Mutating a helical minibinder against a 2Fe-2S ferredoxin domain

The surface that the binder covers consists of a cysteine-bearing loop, a short acidic helix and the partly hydrophobic loop that follows it. It belongs to a eukaryotic 2Fe-2S ferredoxin-type domain-containing protein, and the binder is a 69-residue miniprotein with three helices. All structures and binding changes described here come from computational prediction, not from experiment.

Target sequence: MRLAVRRLLAVRRAAPRTLRCSARALSDKVSFTFVEEGEEVPVAVEHGKTLLEAAHANEVDLEGACDGSLACSTCHLILEQELYDQLPPPEEEELDMLDLAFGLTDTSRLGCQLKVGPEFEGAKFTLPGPDT

Starting binder: DEELYRRAREIKKAWLERIARRAYENTGGDLAIVRKAVRAHEREFYEILEKYGPRVILENLGERFLRRQ

Folding the sequences together gives this model.
Amino acid sequence: MRLAVRRLLAVRRAAPRTLRCSARALSDKVSFTFVEEGEEVPVAVEHGKTLLEAAHANEVDLEGACDGSLACSTCHLILEQELYDQLPPPEEEELDMLDLAFGLTDTSRLGCQLKVGPEFEGAKFTLPGPDT
Amino acid sequence: DEELYRRAREIKKAWLERIARRAYENTGGDLAIVRKAVRAHEREFYEILEKYGPRVILENLGERFLRRQ
């Protein structure tokens, strides 16, 4: 488990020449949160990366064993209803694999099929557990 | 309880069989990926069983076990 207080060490990279510092300085990145067993893990991820890639880059334990080939459900994530409704519906192959997922919910998607976009800003993606 | 664990193992077999079948269909018969998917879900099964016990398996997966066509 993380002692998250100690993970703020890496902020000094952008210090020089930040005369026009703004929230848009990270405009190619979207900030959102993975929820793993009730623990919130905030991340900032480039547009176009999948949620599976985002989880792996940030040490979130999302397995994704089939590397996005829709052959498994180990990249299963639970979305908030509002975001789920905004996204294009899953294709038939994704739905077929989701039907076999542990912890399936009405707002479940496979993280390898979801690419980070502006609509993910501030969203939460929950890893499945028995309390869902 | 031995009976709950026995039933959980029966669910495992049916669940992994369906995963293999679905993975085969979704990948156009790529057996290497199918094998990888089955192994990953078997690991997931035993992690759930170890962490939460057999009742969680019966409740979450068991109801779908009997949904055979």
């Amino acid at each position: 488990m993380r002692l998250a207080v100690r993970r703020l060490l890496a902020v000094r990279r952008a210090a020089p020449r930040t005369l026009r510092c703004s929230a848009r300085a990270l405009s190619d990145k979207v900030s959102f949160t993975f929820v793993e067993e009730g623990e919130e893990v905030p991340v900032a991820v480039e547009h176009g990366k999948t949620l599976l890639e985002a989880a792996h880059a940030n040490e979130v334990d999302l397995e994704g064993a089939c590397d996005g080939s829709l052959a498994c459900s180990t990249c299963h994530l639970i979305l908030e209803q509002e975001l789920y409704d905004q996204l294009p519906p899953p294709e038939e192959e994704e739905l077929d694999m989701l039907d076999l997922a542990f912890g399936l919910t009405d707002t479940s998607r496979l993280g390898c099929q979801l690419k980070v976009g502006p609509e993910f800003e501030g969203a939460k993606f929950t890893l499945p557990g028995p309390d869902t | 309880d031995e009976e709950l664990y026995r039933r959980a193992r029966e669910i495992k077999k049916a669940w992994l069989e369906r995963i293999a079948r679905r993975a085969y269909e979704n990948t156009g018969g790529d057996l290497a990926i199918v094998r990888k998917a089955v192994r990953a879900h078997e690991r997931e099964f035993y992690e759930i069983l170890e962490k939460y016990g057999p009742r969680v398996i019966l409740e979450n997966l068991g109801e779908r076990f009997l949904r055979r066509q």

Initially, the binder's first helix lies against target Leu100 and Ala71, its second runs across target Cys72 to Thr74, and its third covers target Phe102. Each step mutates the incumbent, the best design so far, and is compared with it. Mutations carry forward only when the variant replaces it.

Step 1, R18V+R22Y+I33W, scores below the starting design. The binder's Val18 still touches target Leu100, and Trp33 settles against target Cys66 and Ser69. Tyr22, however, lacks the arginine's hydrogen bond to the backbone of target Asp96 and its contact with Met97. That loss may contribute, although the mutations cannot be separated.

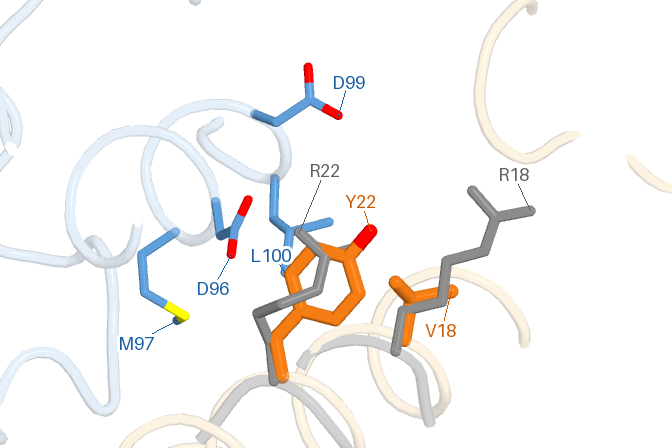
R22Y and R18V near target Asp96, Met97, Asp99 and Leu100, with old side chains gray, new ones orange and target residues blue. Throughout, dashed lines are the polar contacts of just the one model drawn; the description keeps to bonds found in a majority of the models.

In step 2, N60D, predicted affinity rises, and the variant becomes the incumbent. Like the asparagine, this third-helix aspartate rests on target Phe102 and hydrogen-bonds to the backbone of Gly103. The unchanged contacts do not explain the gain, though a carboxylate may accept that hydrogen bond more strongly.

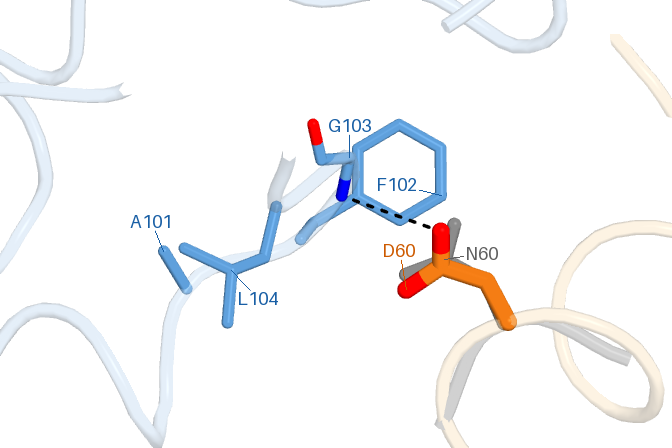
N60D beside target Ala101, Phe102, Gly103 and Leu104.

Step 3, R22H, is predicted to be damaging. Histidine stays against target Asp96 and Leu100 but, like tyrosine, gives up Met97 and the backbone hydrogen bond. A long, positively charged side chain seems to suit the target's acidic helix better than a ring does.

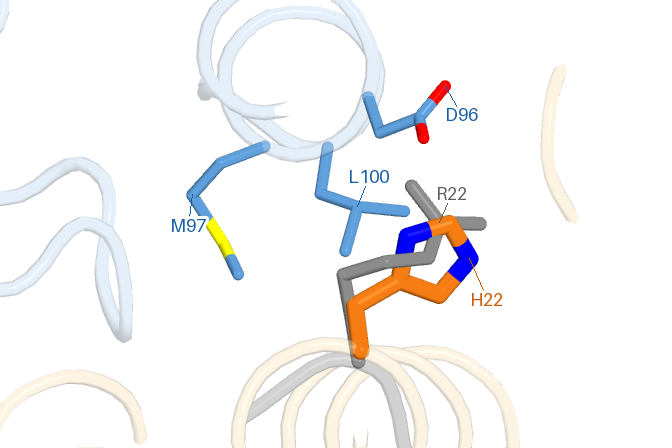
R22H with target Asp96, Met97 and Leu100.

With K51P+L61F+R64E in step 4, predicted affinity falls. Pro51 removes a salt bridge to target Glu37 and may disturb the binder's second helix. Glu64 abandons the backbone of target Asp99 and Ala101, where binder Arg68 takes over the hydrogen bonds. Phe61 still meets target Phe102, but binder Val56 and Asp60 lose that ring, and Asp60 also releases target Gly103.

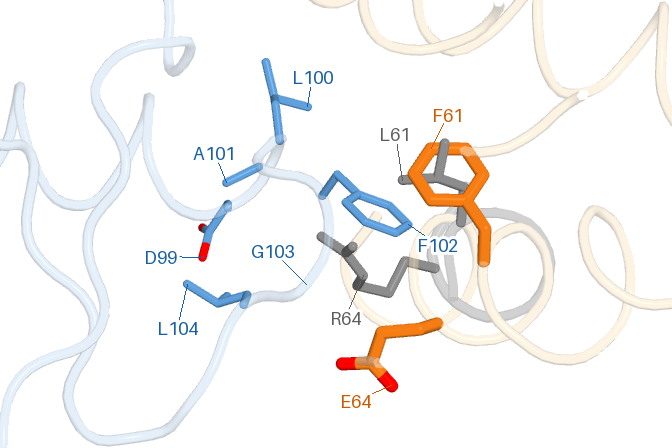
R64E and L61F along the target segment from Asp99 to Leu104.

Step 5, E47R+E63P, scores above the incumbent, and both mutations are kept. Neither of the binder's original glutamates has a stable target contact. Arg47, on the second helix, now forms a salt bridge with the target's Glu63, while the binder's Pro63 remains unengaged. Better charge pairing is a plausible cause, but the proline could also contribute.

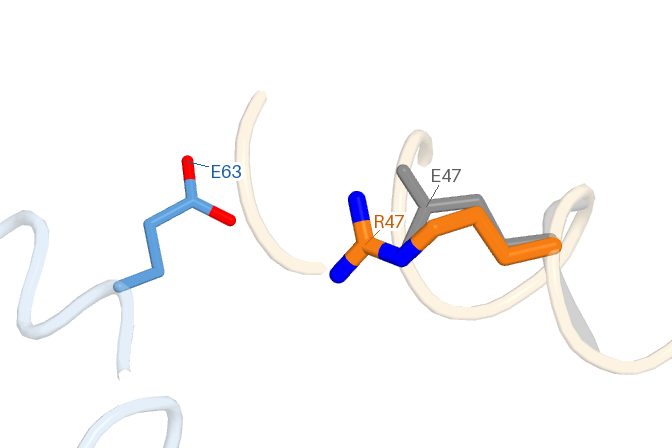
E47R and the target's Glu63.

I33V+E44R+K51D, step 6, is predicted to be damaging. Val33 only grazes the target's cysteine-bearing loop, as isoleucine does, and Arg44 trades faint contacts with target Thr74 and Phe102 for one with Pro128. The salt bridges from binder Lys51 to target Glu37 and from binder Arg47 to target Glu63 disappear, which may account for the decline.

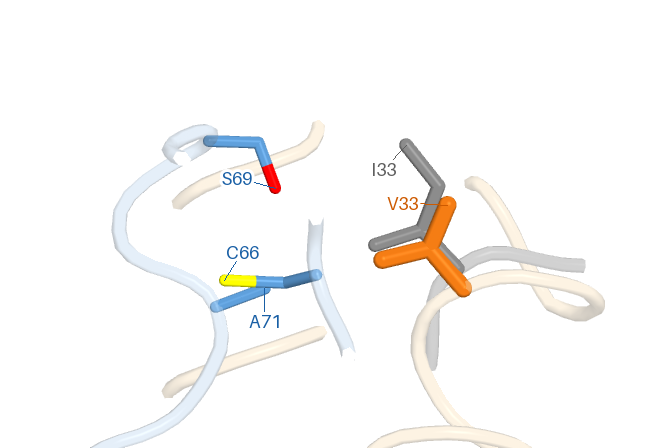
I33V near target Cys66, Ser69 and Ala71.

At step 7, D60F, predicted affinity falls steeply. The new ring lies against target Phe102 and Pro130 but cannot hydrogen-bond to the backbone of target Gly103. Added hydrophobic contact appears to be a poor substitute for that polar anchor.

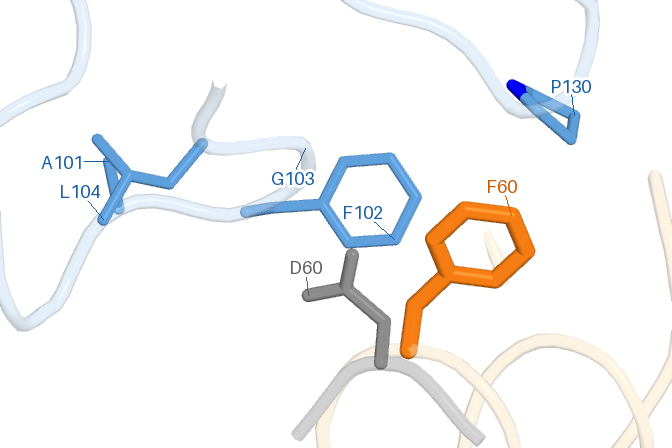
D60F with target Ala101 to Leu104 and Pro130.

Step 8, L61I+F65R, scores far below the incumbent. On the third helix, Ile61 maintains contact with target Phe102, whereas position 65 shifts from target Leu100 to Asp99. Binder Arg64 also loses its hydrogen bonds to the target backbone. Disruption of both hydrophobic and polar contacts in one small patch may explain the size of the drop.

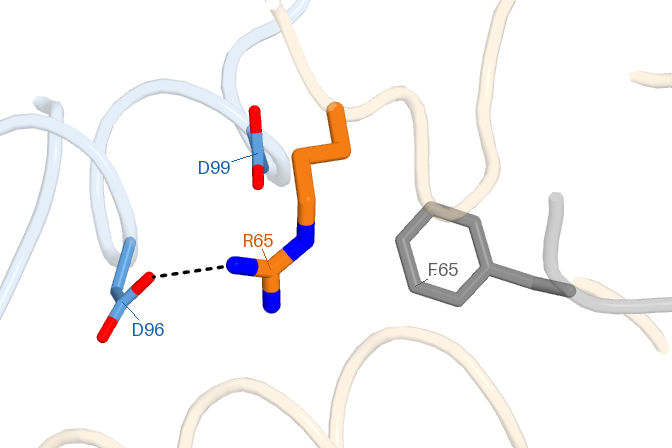
F65R near target Asp96 and Asp99, with the old binder overlaid on the new pose.

N26R+A40H+V56A, in step 9, is predicted to be highly damaging. Arg26 touches target Leu70 and Glu93 but lacks the asparagine's hydrogen bond to the Leu70 backbone. Ala56 scarcely reaches target Phe102 and Pro130, which valine covers, and binder Arg22 stops packing against target Asp96. A new hydrogen bond from His40 to target Glu63 apparently cannot compensate.

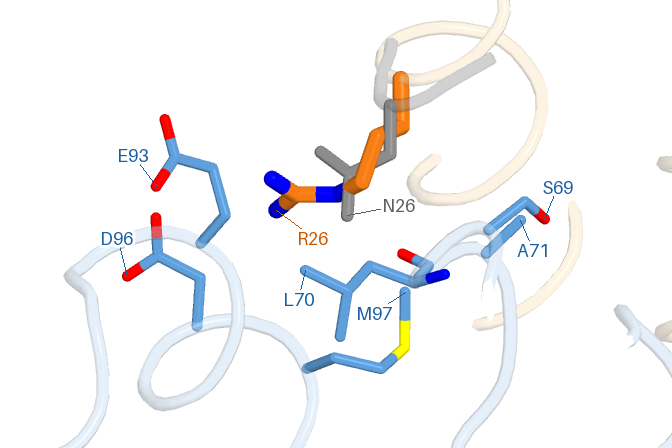
N26R among target Ser69 to Ala71, Glu93, Asp96 and Met97.

Step 10 introduces D60E, and predicted affinity falls. Glutamate preserves the charge and the contact with target Phe102 but loses the hydrogen bond to Gly103. Since asparagine and aspartate both make that bond, the extra methylene probably carries the polar group out of position.

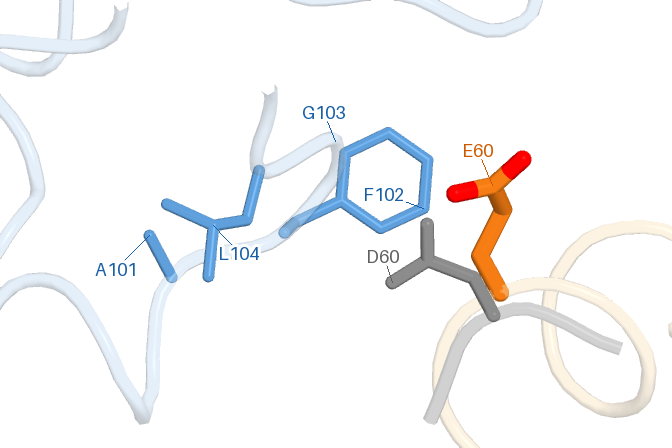
D60E beside target Ala101 to Leu104.

R43Y+D60E, step 11, scores below the incumbent. Glu60 again misses target Gly103. Tyr43 finds no lasting partner, and target Glu63 loses its salt bridges to binder positions 43 and 47. Because D60E is unfavorable alone, the tyrosine's own effect is uncertain.

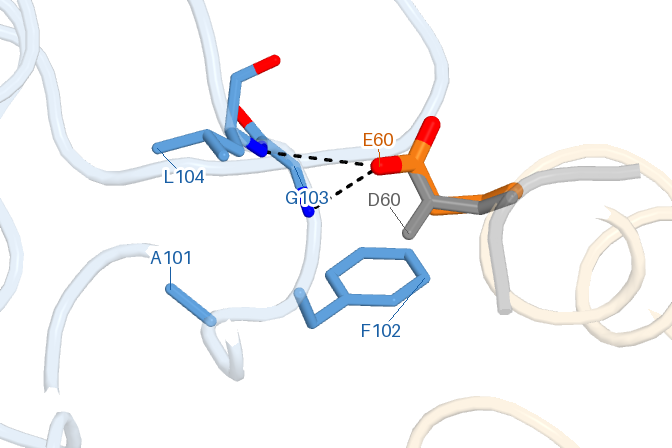
D60E in the double mutant, with target Ala101 to Leu104.

Under I33V+L61F in step 12, predicted affinity falls sharply. Val33 remains marginal and Phe61 stays on target Phe102, yet binder Asp60 loses both Phe102 and Gly103 of the target. The same loss accompanies L61F in step 4, suggesting that the larger ring crowds this site, although neither step isolates it.

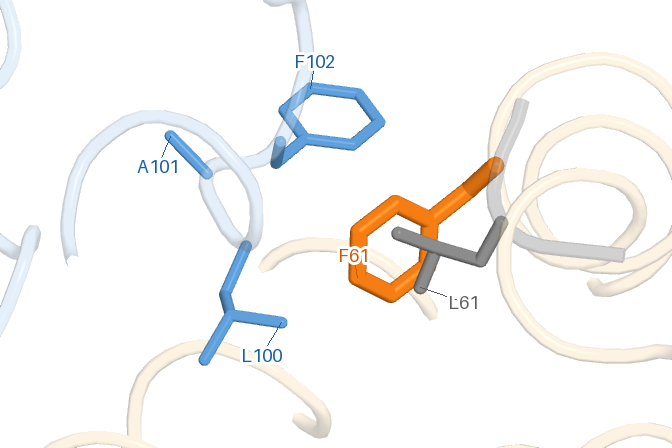
L61F with target Leu100, Ala101 and Phe102.

Step 13, R22K+A23R, is predicted to be damaging. Arg23 gains hydrogen bonds to the backbone of target Ser69 and Leu70 and a salt bridge to Glu93. Meanwhile, Lys22 loses target Met97 and the Asp96 hydrogen bond, binder Asn26 loses its bond to target Leu70, and binder Arg47 switches from target Glu63 to Asp61. The new interactions seem to come at the expense of existing ones.

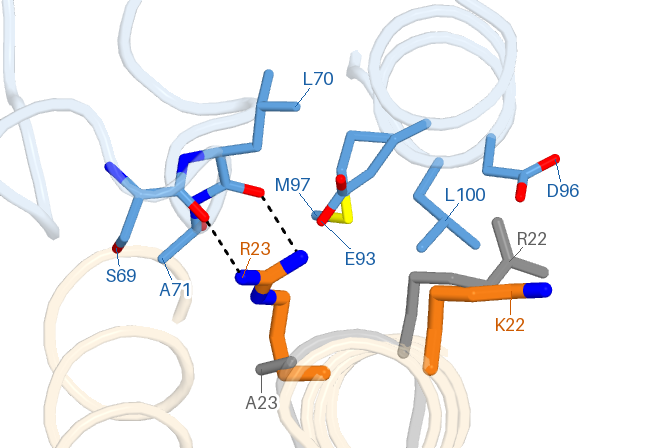
R22K and A23R among target Ser69 to Ala71, Glu93, Asp96, Met97 and Leu100.

In step 14, R18L+A23Y+R64V scores far below the incumbent. Leu18 retains target Leu100. Tyr23 hydrogen-bonds to the backbone of target Ala71 and Cys72, but a large residue here again coincides with binder Asn26 losing its bond to target Leu70. Val64 touches target Leu100 in place of the arginine's backbone hydrogen bonds. Either loss could matter.

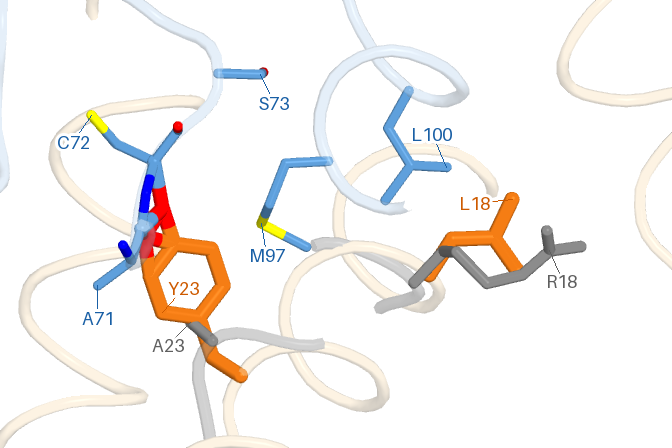
A23Y and R18L near target Ala71 to Ser73, Met97 and Leu100.

Step 15, R18A+R43L+E44D, is predicted to be advantageous and gives a new incumbent. Ala18 still contacts target Leu100, and binder Asn26 gains contact with target Glu93. However, Leu43 forfeits a salt bridge to target Glu63, and Asp44, replacing a scarcely engaged glutamate, brings a negative charge near that same residue. The contacts do not explain the improvement.

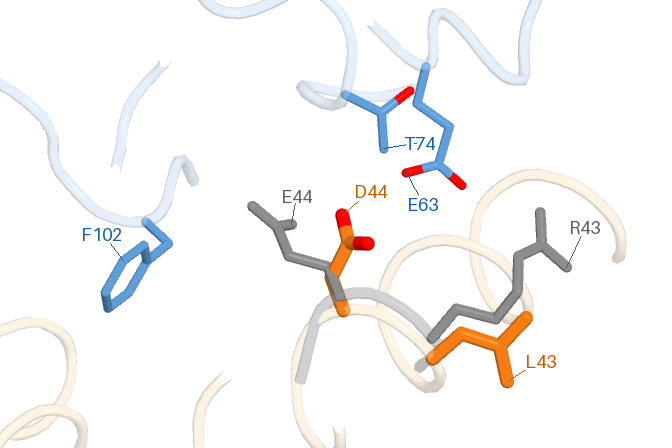
E44D and R43L with target Glu63, Thr74 and Phe102.

With R22K+A40K in step 16, predicted affinity falls steeply. Lys22 reproduces the arginine's contacts, which in this incumbent include a salt bridge to target Asp96. Lys40 presses on target Ala65, which alanine only brushes. No lost interaction clearly accounts for the result, though crowding at position 40 or a preference for arginine at 22 is possible.

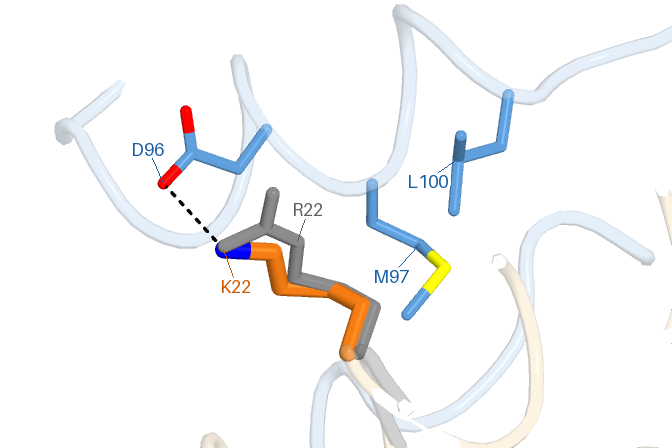
R22K beside target Asp96, Met97 and Leu100.

The best design is therefore that of step 15, carrying R18A+R43L+E44D+E47R+N60D+E63P. It scores far above the starting design, and its interface is predicted with confidence.

Final binder: DEELYRRAREIKKAWLEAIARRAYENTGGDLAIVRKAVRAHELDFYRILEKYGPRVILEDLGPRFLRRQ

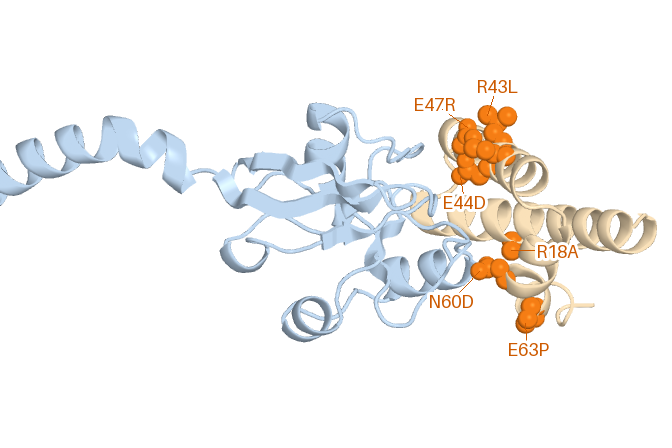
The final complex, with the target pale blue, the binder pale orange and side chains that differ from the start as orange spheres.

The predictions favor a binder that surrounds the target's exposed hydrophobic side chains while hydrogen-bonding to the nearby backbone. Binder Ala18, Ile19 and Phe65 cover target Leu100, and binder Ile48, Val56 and Leu61 gather around target Phe102. Binder Trp15, Asn26, His41, Asp60 and Arg64 supply the backbone hydrogen bonds, while Lys36 and Lys51 pair with target Asp67 and Glu37. Single mutations give the clearest preferences: a short hydrogen-bond acceptor at binder position 60, ideally aspartate, and arginine over histidine at 22, facing the acidic helix.

The predictions disfavor longer or aromatic side chains at binder position 60. More tentatively, because the mutations come in combinations, they disfavor bulk at 23 and 40, phenylalanine at 61, and replacement of Lys51, Val56, Arg64 or Phe65. On this surface, they favor preserving the established backbone hydrogen bonds over adding contacts that displace them.